# Changing an antibody Fv against a Halorientalis CHAD domain-containing protein

The target is a CHAD domain-containing protein from Halorientalis: MRQERTGIAKAHRQLLLASELTVDRRLAERLADLAHQVGELPADGQHRGTVRTIEAQLRDLGRDDHPDVRAAVDRARTLLVAYRDRPD

The starting Fv, numbered sequentially along each chain: VH: QVQLVQSGAEVKKPGSSVKVSCKASGGSLSFHFVSWVRQAPGQGLEYLGEVYPFYGLANYNKKFKGRVTITADKSTSTAYMELSSLRSEDTAVYYCARNEKVKGLVTLGPAYWGQGTMVTVSS VL: DVVMTQSPLSLPVTLGQPASISCRSSQSLLLSSGNTFLNWFQQRPGQSPRRLIYKLSNRASGVPDRFSGSGSGTDFTLKISRVEAEDVGVYYCMQDLELPLTFGQGTKLEIK

Predicted starting complex, target first:
């Protein structure tokens, strides 16, 4: 239970880090919005559709030239996959 | 400038719990990380964990293995840290701290610190 | 966990002389963006920590310019160009790139 909330909390932190690392204002705003969507994810219940939507949006952002922004986004995606795939 | 005001000193017996509060004035906690850091007498600084109050999302140092619970009440701009199953080695000053969000100058860790709360655990 | 190692742990200094404190991290804190996630704090006797330096070399608001930070990805230095009596205290480096946040052991600065 604590690990599930920690996974969301870690993903949220990674997206905020990515937003703060990029100099592209439009990308920064989009990453902050995705961090908000991750922050709204429930600890319980079915959430696979919402997570798939977030993952798709993260894939659409993968044009940043900064390796550290990509790494933070990829870490967040990995954590979201683990969250999505957890048993109910 | 934000000021963080913590609850008063506590004297506790081993095996009990303590809950320390951290209230912001002159600023907000809702969209910031609030970290908790402790310092045993004559010792260095040790990170316990953090919370992002708007979502209630917390990250914990695994060293404390579930003994720490960090929460927030965004309506009162107050964060809380609860440490359970207290031991004598938990005797320390406990600090809350907030990060700084300034364009181009973001740190995710401590920027502004509370005054500290002494917790004494004695048998 | 990222291990932060400070030296020296005790630093007696003559008033008006320069002081230098070293910090080393077990992994690089420098990202390809150019940001280095290394911070310095001062703790005067009986007080809470105060942030001096963030992101390697940026002075926090109200910090005198006699304090400067520099370094590489893993080796960092805090310098005080001319030590004043008010500089007595313990200095900590900290990394905020990875969780858990980790601090150096502290360097106690004293006036000889």
């Amino acid at each position: 239970m604590r690990q599930e909330r920690t996974g969301i909390a870690k993903a949220h932190r990674q997206l905020l880090l990515a937003s703060e690392l990029t100099v592209d204002r439009r990308l920064a705003e989009r990453l902050a919005d995705l961090a908000h969507q991750v922050g709204e994810l429930p600890a319980d219940g079915q959430h696979r559709g919402t997570v798939r939507t977030i993952e798709a949006q993260l894939r659409d952002l993968g044009r940043d030239d900064h390796p550290d922004v990509r790494a933070a986004v990829d870490r967040a995606r990995t954590l979201l996959v683990a969250y999505r795939d957890r048993p109910d | 400038q934000v000021q963080l005001v913590q609850s008063g000193a506590e004297v506790k017996k081993p095996g009990s719990s303590v809950k320390v509060s951290c209230k912001a004035s002159g600023g907000s906690l809702s969209f910031h990380f609030v970290s908790w850091v402790r310092q045993a007498p004559g010792q260095g600084l040790e990170y316990l964990g953090e919370v992002y109050p708007f979502y209630g999302l917390a990250n914990y140092n695994k060293k404390f293995k579930g003994r720490v619970t960090i929460t927030a009440d965004k309506s009162t701009s107050t964060a809380y840290m609860e440490l359970s199953s207290l031991r004598s080695e938990d005797t320390a000053v406990y600090y809350c701290a907030r990060n700084e969000k300034v364009k181009g100058l973001v740190t995710l860790g401590p920027a502004y610190w509370g005054q500290g709360t002494m917790v004494t655990v004695s048998s | 966990d990222v291990v932060m190692t400070q030296s020296p742990l005790s630093l007696p200094v003559t008033l008006g002389q320069p002081a230098s404190i070293s910090c080393r991290s077990s992994q690089s804190l420098l990202l390809s963006s150019g940001n280095t996630f290394l911070n310095w704090f001062q703790q005067r006797p009986g007080q809470s920590p105060r942030r001096l330096i963030y992101k390697l070399s940026n002075r926090a608001s109200g910090v005198p310019d006699r304090f400067s930070g520099s370094g590489s990805g893993t080796d960092f230095t805090l310098k005080i160009s001319r030590v004043e009596a008010e500089d007595v205290g313990v200095y900590y480096c900290m990394q905020d790139l990875e969780l858990p946040l980790t601090f150096g052991q502290g360097t106690k600065l004293e006036i000889k």

All structures and shifts in binding described here are computed predictions, not experimental observations.

## Trial 1: heavy-chain p.Leu57Asp + p.Ala58Leu

In CDR-H2, heavy-chain Leu57 rests against target Ile8, Ala9 and His12, while its neighbour Ala58 grazes target Thr6 and Ala9. With aspartate and leucine in their places, the variant comes out behind in the prediction, and the starting design remains the template. No reliable pose emerges. A charge on a largely nonpolar patch may be costly, but the two changes cannot be separated.

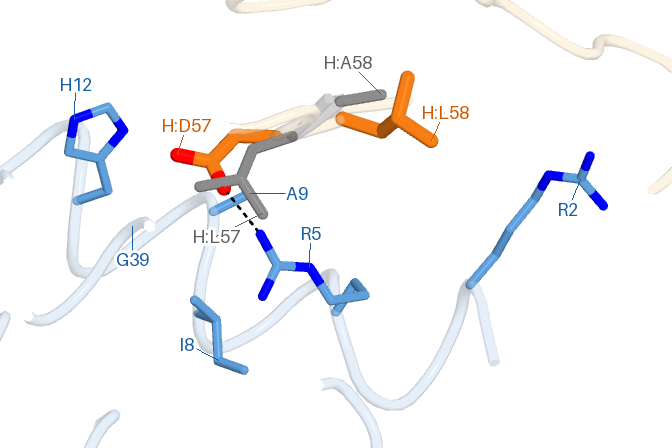
Heavy-chain p.Leu57Asp + p.Ala58Leu, with old side chains gray, new ones orange, and target Arg2, Arg5, Ile8, Ala9, His12 and Gly39 blue. The close-ups each come from a single predicted structure, whose polar contacts are dashed; some don't hold up in repeat predictions, and the text doesn't count them.

## Trial 2: heavy-chain p.Ala58Ser

Heavy-chain Ala58, at the fringe of target Thr6 and Ala9, gains a hydroxyl. The prediction puts the variant about level with the template, which is kept. Serine only brushes Ala9, and a hydrogen bond from the heavy-chain Gly66 backbone to target Arg2 disappears, suggesting that this bond contributes little.

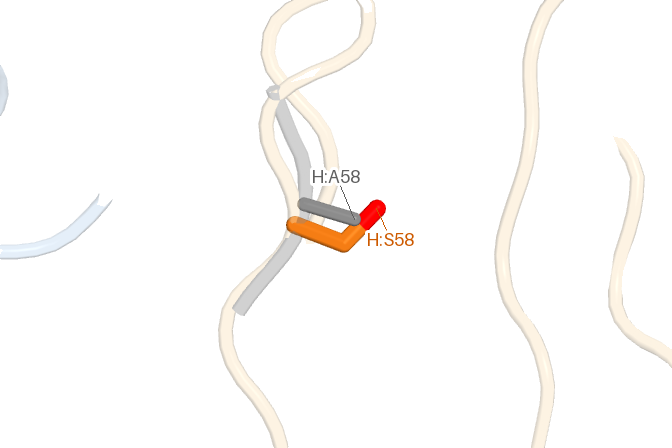
Heavy-chain p.Ala58Ser, with no target residue near enough to draw.

## Trial 3: heavy-chain p.Phe54Asp

Aspartate replaces heavy-chain Phe54, a CDR-H2 residue in glancing contact with target His36 and Glu40. This comes out ahead in the prediction and becomes the template. Asp54 has no lasting target contact, so no new interaction explains the gain. Possibly an exposed loop position suits a polar group better than an underused aromatic ring.

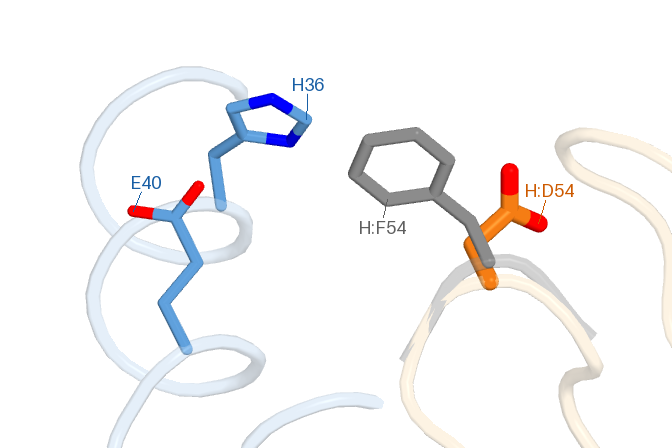
Heavy-chain p.Phe54Asp beside target His36 and Glu40.

## Trial 4: heavy-chain p.Leu57Trp + light-chain p.Ser33Lys

Heavy-chain Leu57, now against target Arg5, Ile8, Ala9, His12 and Gly39, becomes tryptophan. Light-chain Ser33 in CDR-L1, hydrogen-bonded to target Asp68, becomes lysine. The pair falls far behind in the prediction and is dropped. The complex cannot be modelled with confidence. Tryptophan may be too bulky for the site, though lysine could also be responsible.

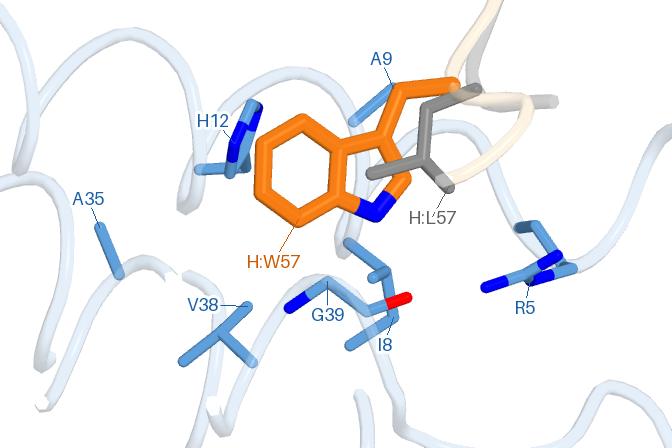
Heavy-chain p.Leu57Trp laid onto the template's pose, among target Arg5, Ile8, Ala9, His12, Ala35, Val38 and Gly39.

## Trial 5: heavy-chain p.Thr107Glu

Heavy-chain Thr107 in CDR-H3 has no steady partner on the target. Glutamate here comes out behind in the prediction, so threonine stays. The new side chain just reaches target Glu20, and repulsion between the two carboxylates is a likely cause.

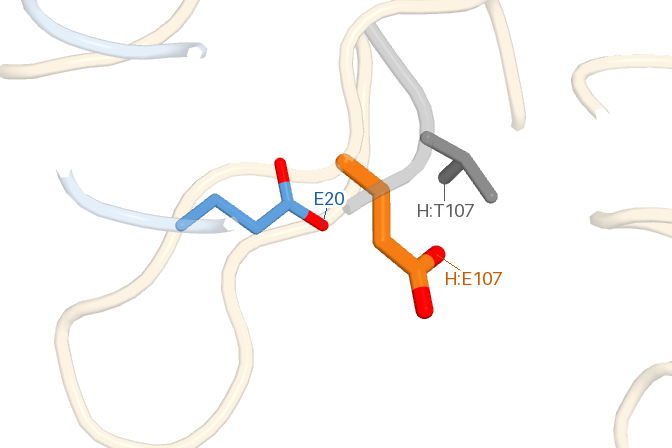
Heavy-chain p.Thr107Glu near target Glu20.

## Trial 6: heavy-chain p.Leu57Gly

This change removes the heavy-chain Leu57 side chain from among target Arg5, Ile8, Ala9, His12 and Gly39. In the prediction it lands far behind, and leucine is retained. There is no trustworthy pose, but this single change shows that the position matters in its own right. Glycine probably both gives up nonpolar packing and loosens the loop.

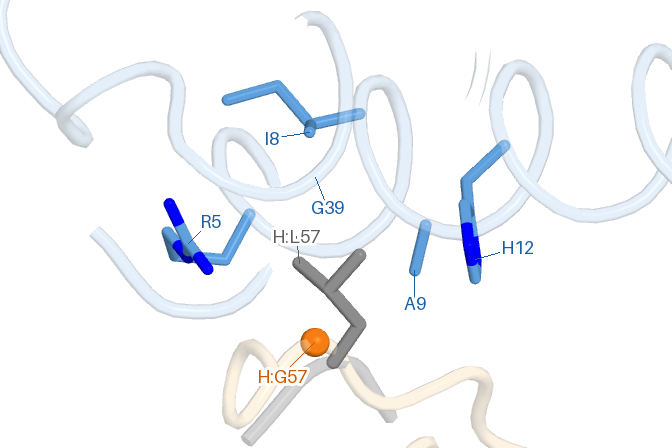
Heavy-chain p.Leu57Gly with target Arg5, Ile8, Ala9, His12 and Gly39.

## Trial 7: heavy-chain p.Lys101Tyr

Tyrosine replaces heavy-chain Lys101, a CDR-H3 residue without a persistent target contact. The predicted result is roughly a tie, and the template keeps lysine. The tyrosine skims target Glu20, apparently burying too little surface to matter.

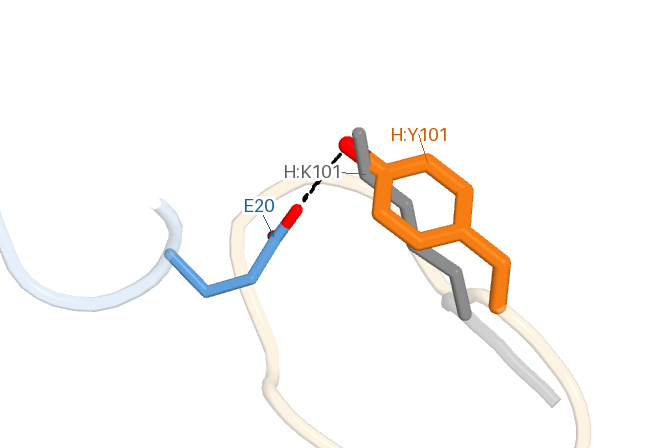
Heavy-chain p.Lys101Tyr near target Glu20.

## Trial 8: light-chain p.Ser33Asp

Light-chain Ser33 hydrogen-bonds to target Asp68 through both backbone and side chain. Changing it to aspartate leaves the design behind in the prediction, and the template stands. Asp33 lies against target His66, with both bonds to Asp68 gone. A carboxylate cannot donate a hydrogen bond as serine does, and it probably repels Asp68.

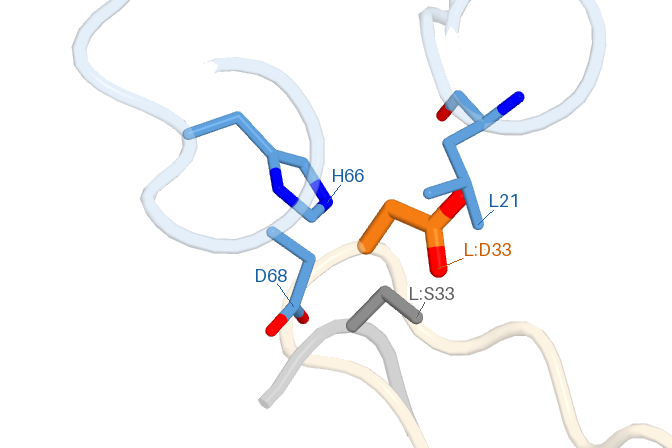
Light-chain p.Ser33Asp with target Leu21, His66 and Asp68.

## Trial 9: heavy-chain p.Phe31Leu + p.Phe33Asp

In CDR-H1, heavy-chain Phe31 contacts target His36, and heavy-chain Phe33 contacts target Arg13 and Leu16. Swapping them for leucine and aspartate comes out behind in the prediction, so both rings stay. Neither replacement holds a target contact. Target Glu20 gains packing from heavy-chain Thr107 and light-chain Lys55, plus a hydrogen bond from the heavy-chain Leu108 backbone. These seemingly fail to offset the lost aromatic packing, though each ring's share is unknown.

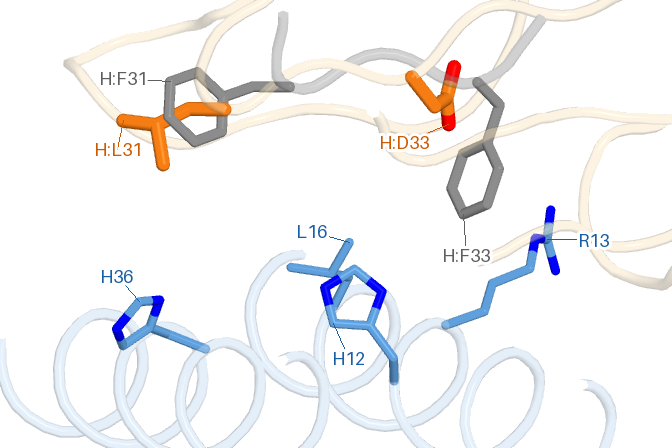
Heavy-chain p.Phe31Leu + p.Phe33Asp with target His12, Arg13, Leu16 and His36.

## Trial 10: heavy-chain p.Tyr55Arg

Heavy-chain Tyr55 in CDR-H2 nestles among target His12, His36, Gly39 and Glu40, hydrogen-bonding to His36 and, through its backbone, to target Arg5. Arginine comes out far behind in the prediction and is discarded. Its placement is uncertain. A flexible, charged chain presumably cannot reproduce the fit of a flat ring with a hydroxyl, even with an acid nearby.

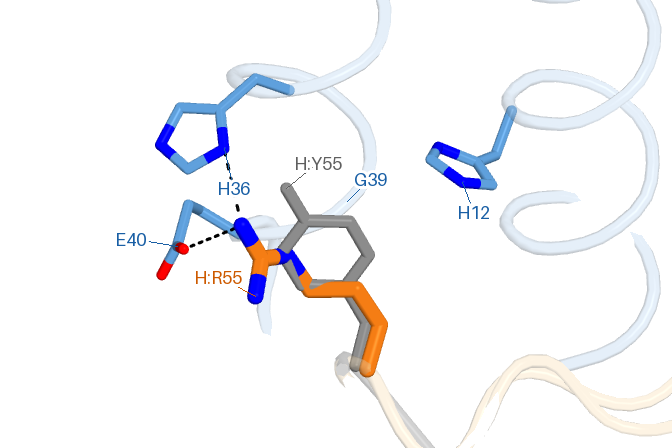
Heavy-chain p.Tyr55Arg among target His12, His36, Gly39 and Glu40.

## Trial 11: heavy-chain p.Leu57Tyr + light-chain p.Phe37Val

Tyrosine replaces heavy-chain Leu57 at the patch around target Ile8, Ala9 and His12, while valine replaces light-chain Phe37, which leans on target Leu17 from CDR-L1. The prediction puts this pair far behind, and neither change is kept. With no dependable pose, crowding at the first site and lost reach at the second are both plausible.

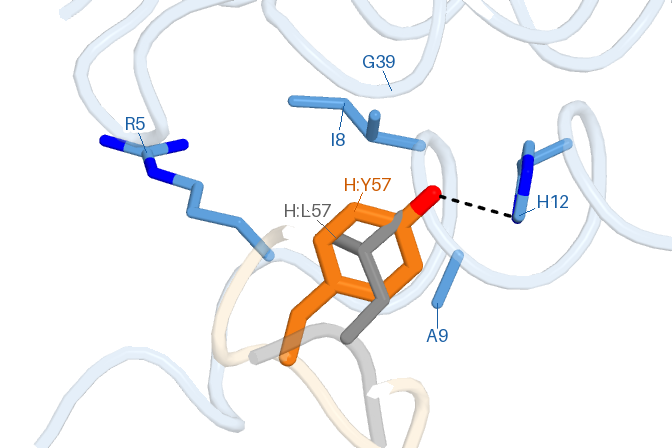
Heavy-chain p.Leu57Tyr with target Arg5, Ile8, Ala9, His12 and Gly39.

## Trial 12: heavy-chain p.Leu108Phe

Heavy-chain Leu108 in CDR-H3 sits against target Arg13 and Leu17. With phenylalanine, the design comes out ahead in the prediction and takes over as the template. The ring keeps both contacts and adds target Leu16, probably covering this nonpolar stretch of helix more fully.

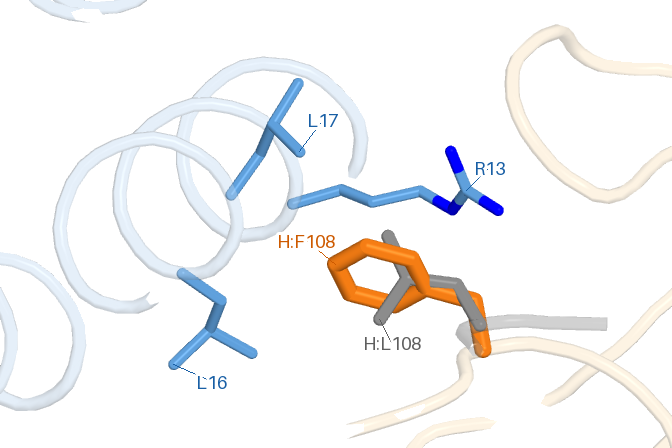
Heavy-chain p.Leu108Phe with target Arg13, Leu16 and Leu17.

## Trial 13: heavy-chain p.Gly104Pro + p.Phe108Tyr

Heavy-chain Gly104, which grazes target Glu20, becomes proline. Heavy-chain Phe108, on target Arg13, Leu16 and Leu17, becomes tyrosine. The variant trails far behind in the prediction and is set aside. No convincing pose is found. Proline may distort CDR-H3, or the added hydroxyl may be buried without a partner.

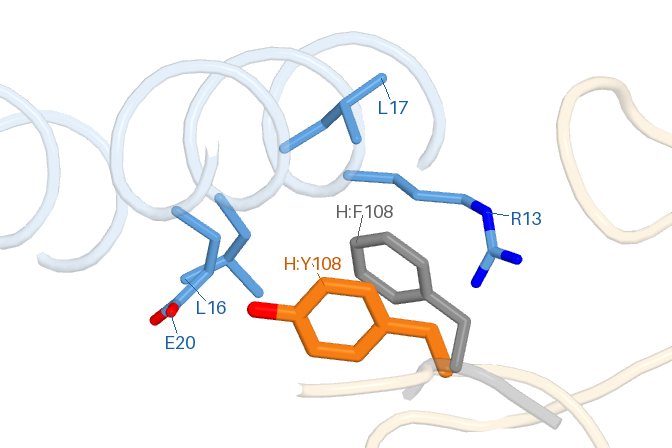
Heavy-chain p.Phe108Tyr with target Arg13, Leu16, Leu17 and Glu20.

## Trial 14: heavy-chain p.Lys103Asn + light-chain p.Ser33Gly

Heavy-chain Lys103 in CDR-H3 has no stable target contact. Light-chain Ser33 now rests on target His66, with its backbone hydrogen-bonded to His66 and Asp68. Asparagine and glycine together come out ahead in the prediction, and both enter the template.

Asn103 likewise has no steady partner, and Gly33 only brushes target Leu21. Nearby, light-chain Ser32 trades its side-chain bond to Asp68 for one to the Leu21 backbone and settles against His66, while light-chain Phe37 gains contact with Leu21. Glycine may let CDR-L1 reseat, but neither change is tested alone.

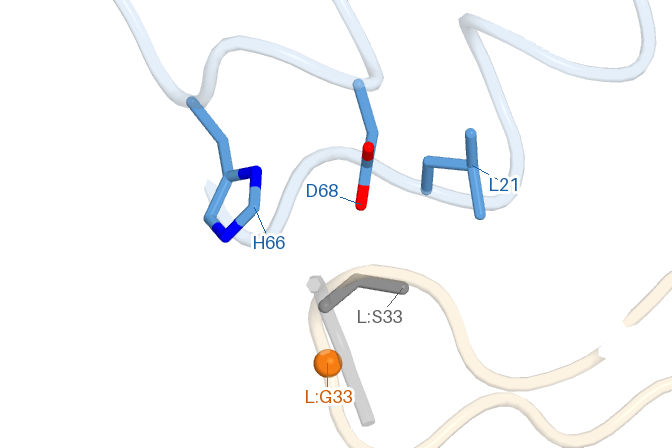
Light-chain p.Ser33Gly with target Leu21, His66 and Asp68.

## Trial 15: heavy-chain p.Tyr52Asn + light-chain p.Phe37Glu

Heavy-chain Tyr52 in CDR-H2 meets target His12, and light-chain Phe37 covers target Leu17 and Leu21. Replacing them with asparagine and glutamate sends the design far behind in the prediction, so the template is unchanged. The pose is unresolved. Losing either ring, or putting a charge beside two leucines, could account for the drop.

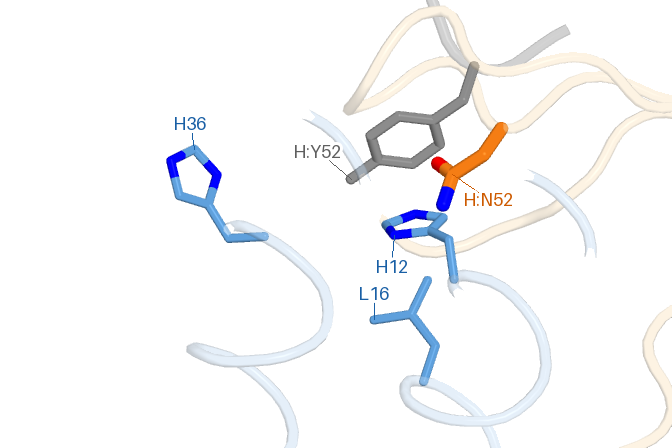
Heavy-chain p.Tyr52Asn with target His12, Leu16 and His36.

## Trial 16: heavy-chain p.Phe108Leu

Heavy-chain Phe108, spanning target Arg13, Leu16 and Leu17, returns to leucine. This comes out far behind in the prediction, and phenylalanine stays. Leucine holds Arg13 and Leu17 but loses Leu16. Although heavy-chain Phe33 gains contact with Arg13, heavy-chain Phe31 leaves target His36, and light-chain Ser32 and Asn35 lose their interactions with target Leu21. The ring may therefore help seat both chains, which could explain why its removal costs more here than its introduction gains in the earlier template.

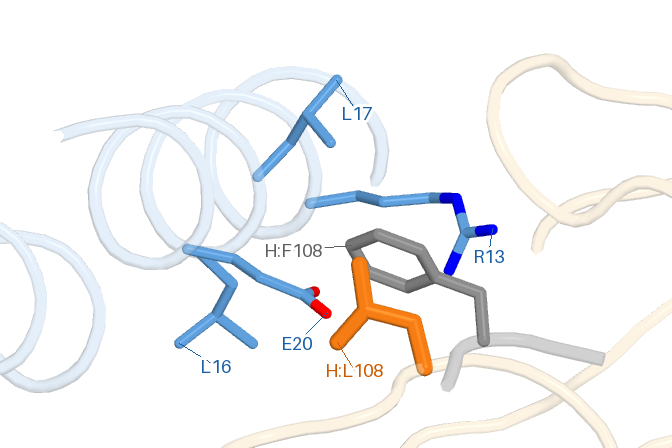
Heavy-chain p.Phe108Leu with target Arg13, Leu16, Leu17 and Glu20.

## The resulting design and what the target favors

The best design is the template from trial 14, carrying heavy-chain p.Phe54Asp + p.Lys103Asn + p.Leu108Phe and light-chain p.Ser33Gly. It comes out far ahead of the start in the prediction, with a confidently modelled interface.

Its sequence: VH: QVQLVQSGAEVKKPGSSVKVSCKASGGSLSFHFVSWVRQAPGQGLEYLGEVYPDYGLANYNKKFKGRVTITADKSTSTAYMELSSLRSEDTAVYYCARNEKVNGLVTFGPAYWGQGTMVTVSS VL: DVVMTQSPLSLPVTLGQPASISCRSSQSLLLSGGNTFLNWFQQRPGQSPRRLIYKLSNRASGVPDRFSGSGSGTDFTLKISRVEAEDVGVYYCMQDLELPLTFGQGTKLEIK

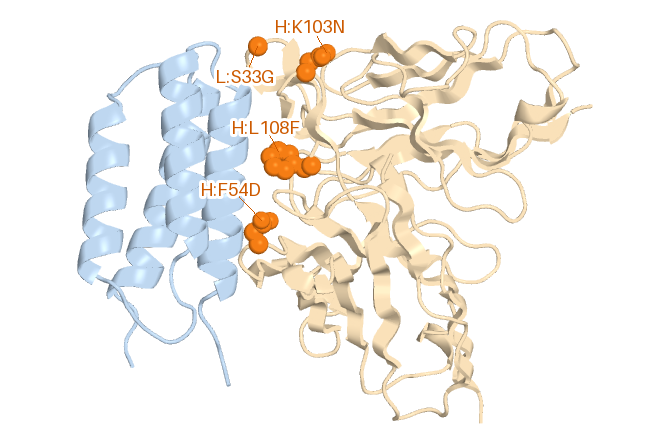
The whole final complex, with the target pale blue, the binder pale orange, and side chains that differ from the start as orange spheres.

The predictions favor nonpolar and aromatic cover along the target helix from Ile8 to Leu21. The clearest preferences are in the heavy chain: leucine at 57 against target Ile8, Ala9 and His12, tyrosine at 55 hydrogen-bonded to target His36, and phenylalanine at 108 across target Arg13, Leu16 and Leu17. Heavy-chain Phe31, Phe33 and Tyr52 and light-chain Phe37 also look worth keeping, though that evidence comes from paired changes.

Target Arg13 is modelled with a salt bridge to heavy-chain Glu50 and hydrogen bonds to the light-chain Asp96 and Leu97 backbones, none of which is tested. At the edges, the predictions favor aspartate over phenylalanine at heavy-chain 54, and glycine at light-chain 33 together with asparagine at heavy-chain 103. They disfavor acids facing target Glu20 or Asp68, and shrinking or charging the main packing residues. Extra bulk is no general remedy, since both variants with a ring at heavy-chain 57 fall far behind, albeit alongside other changes.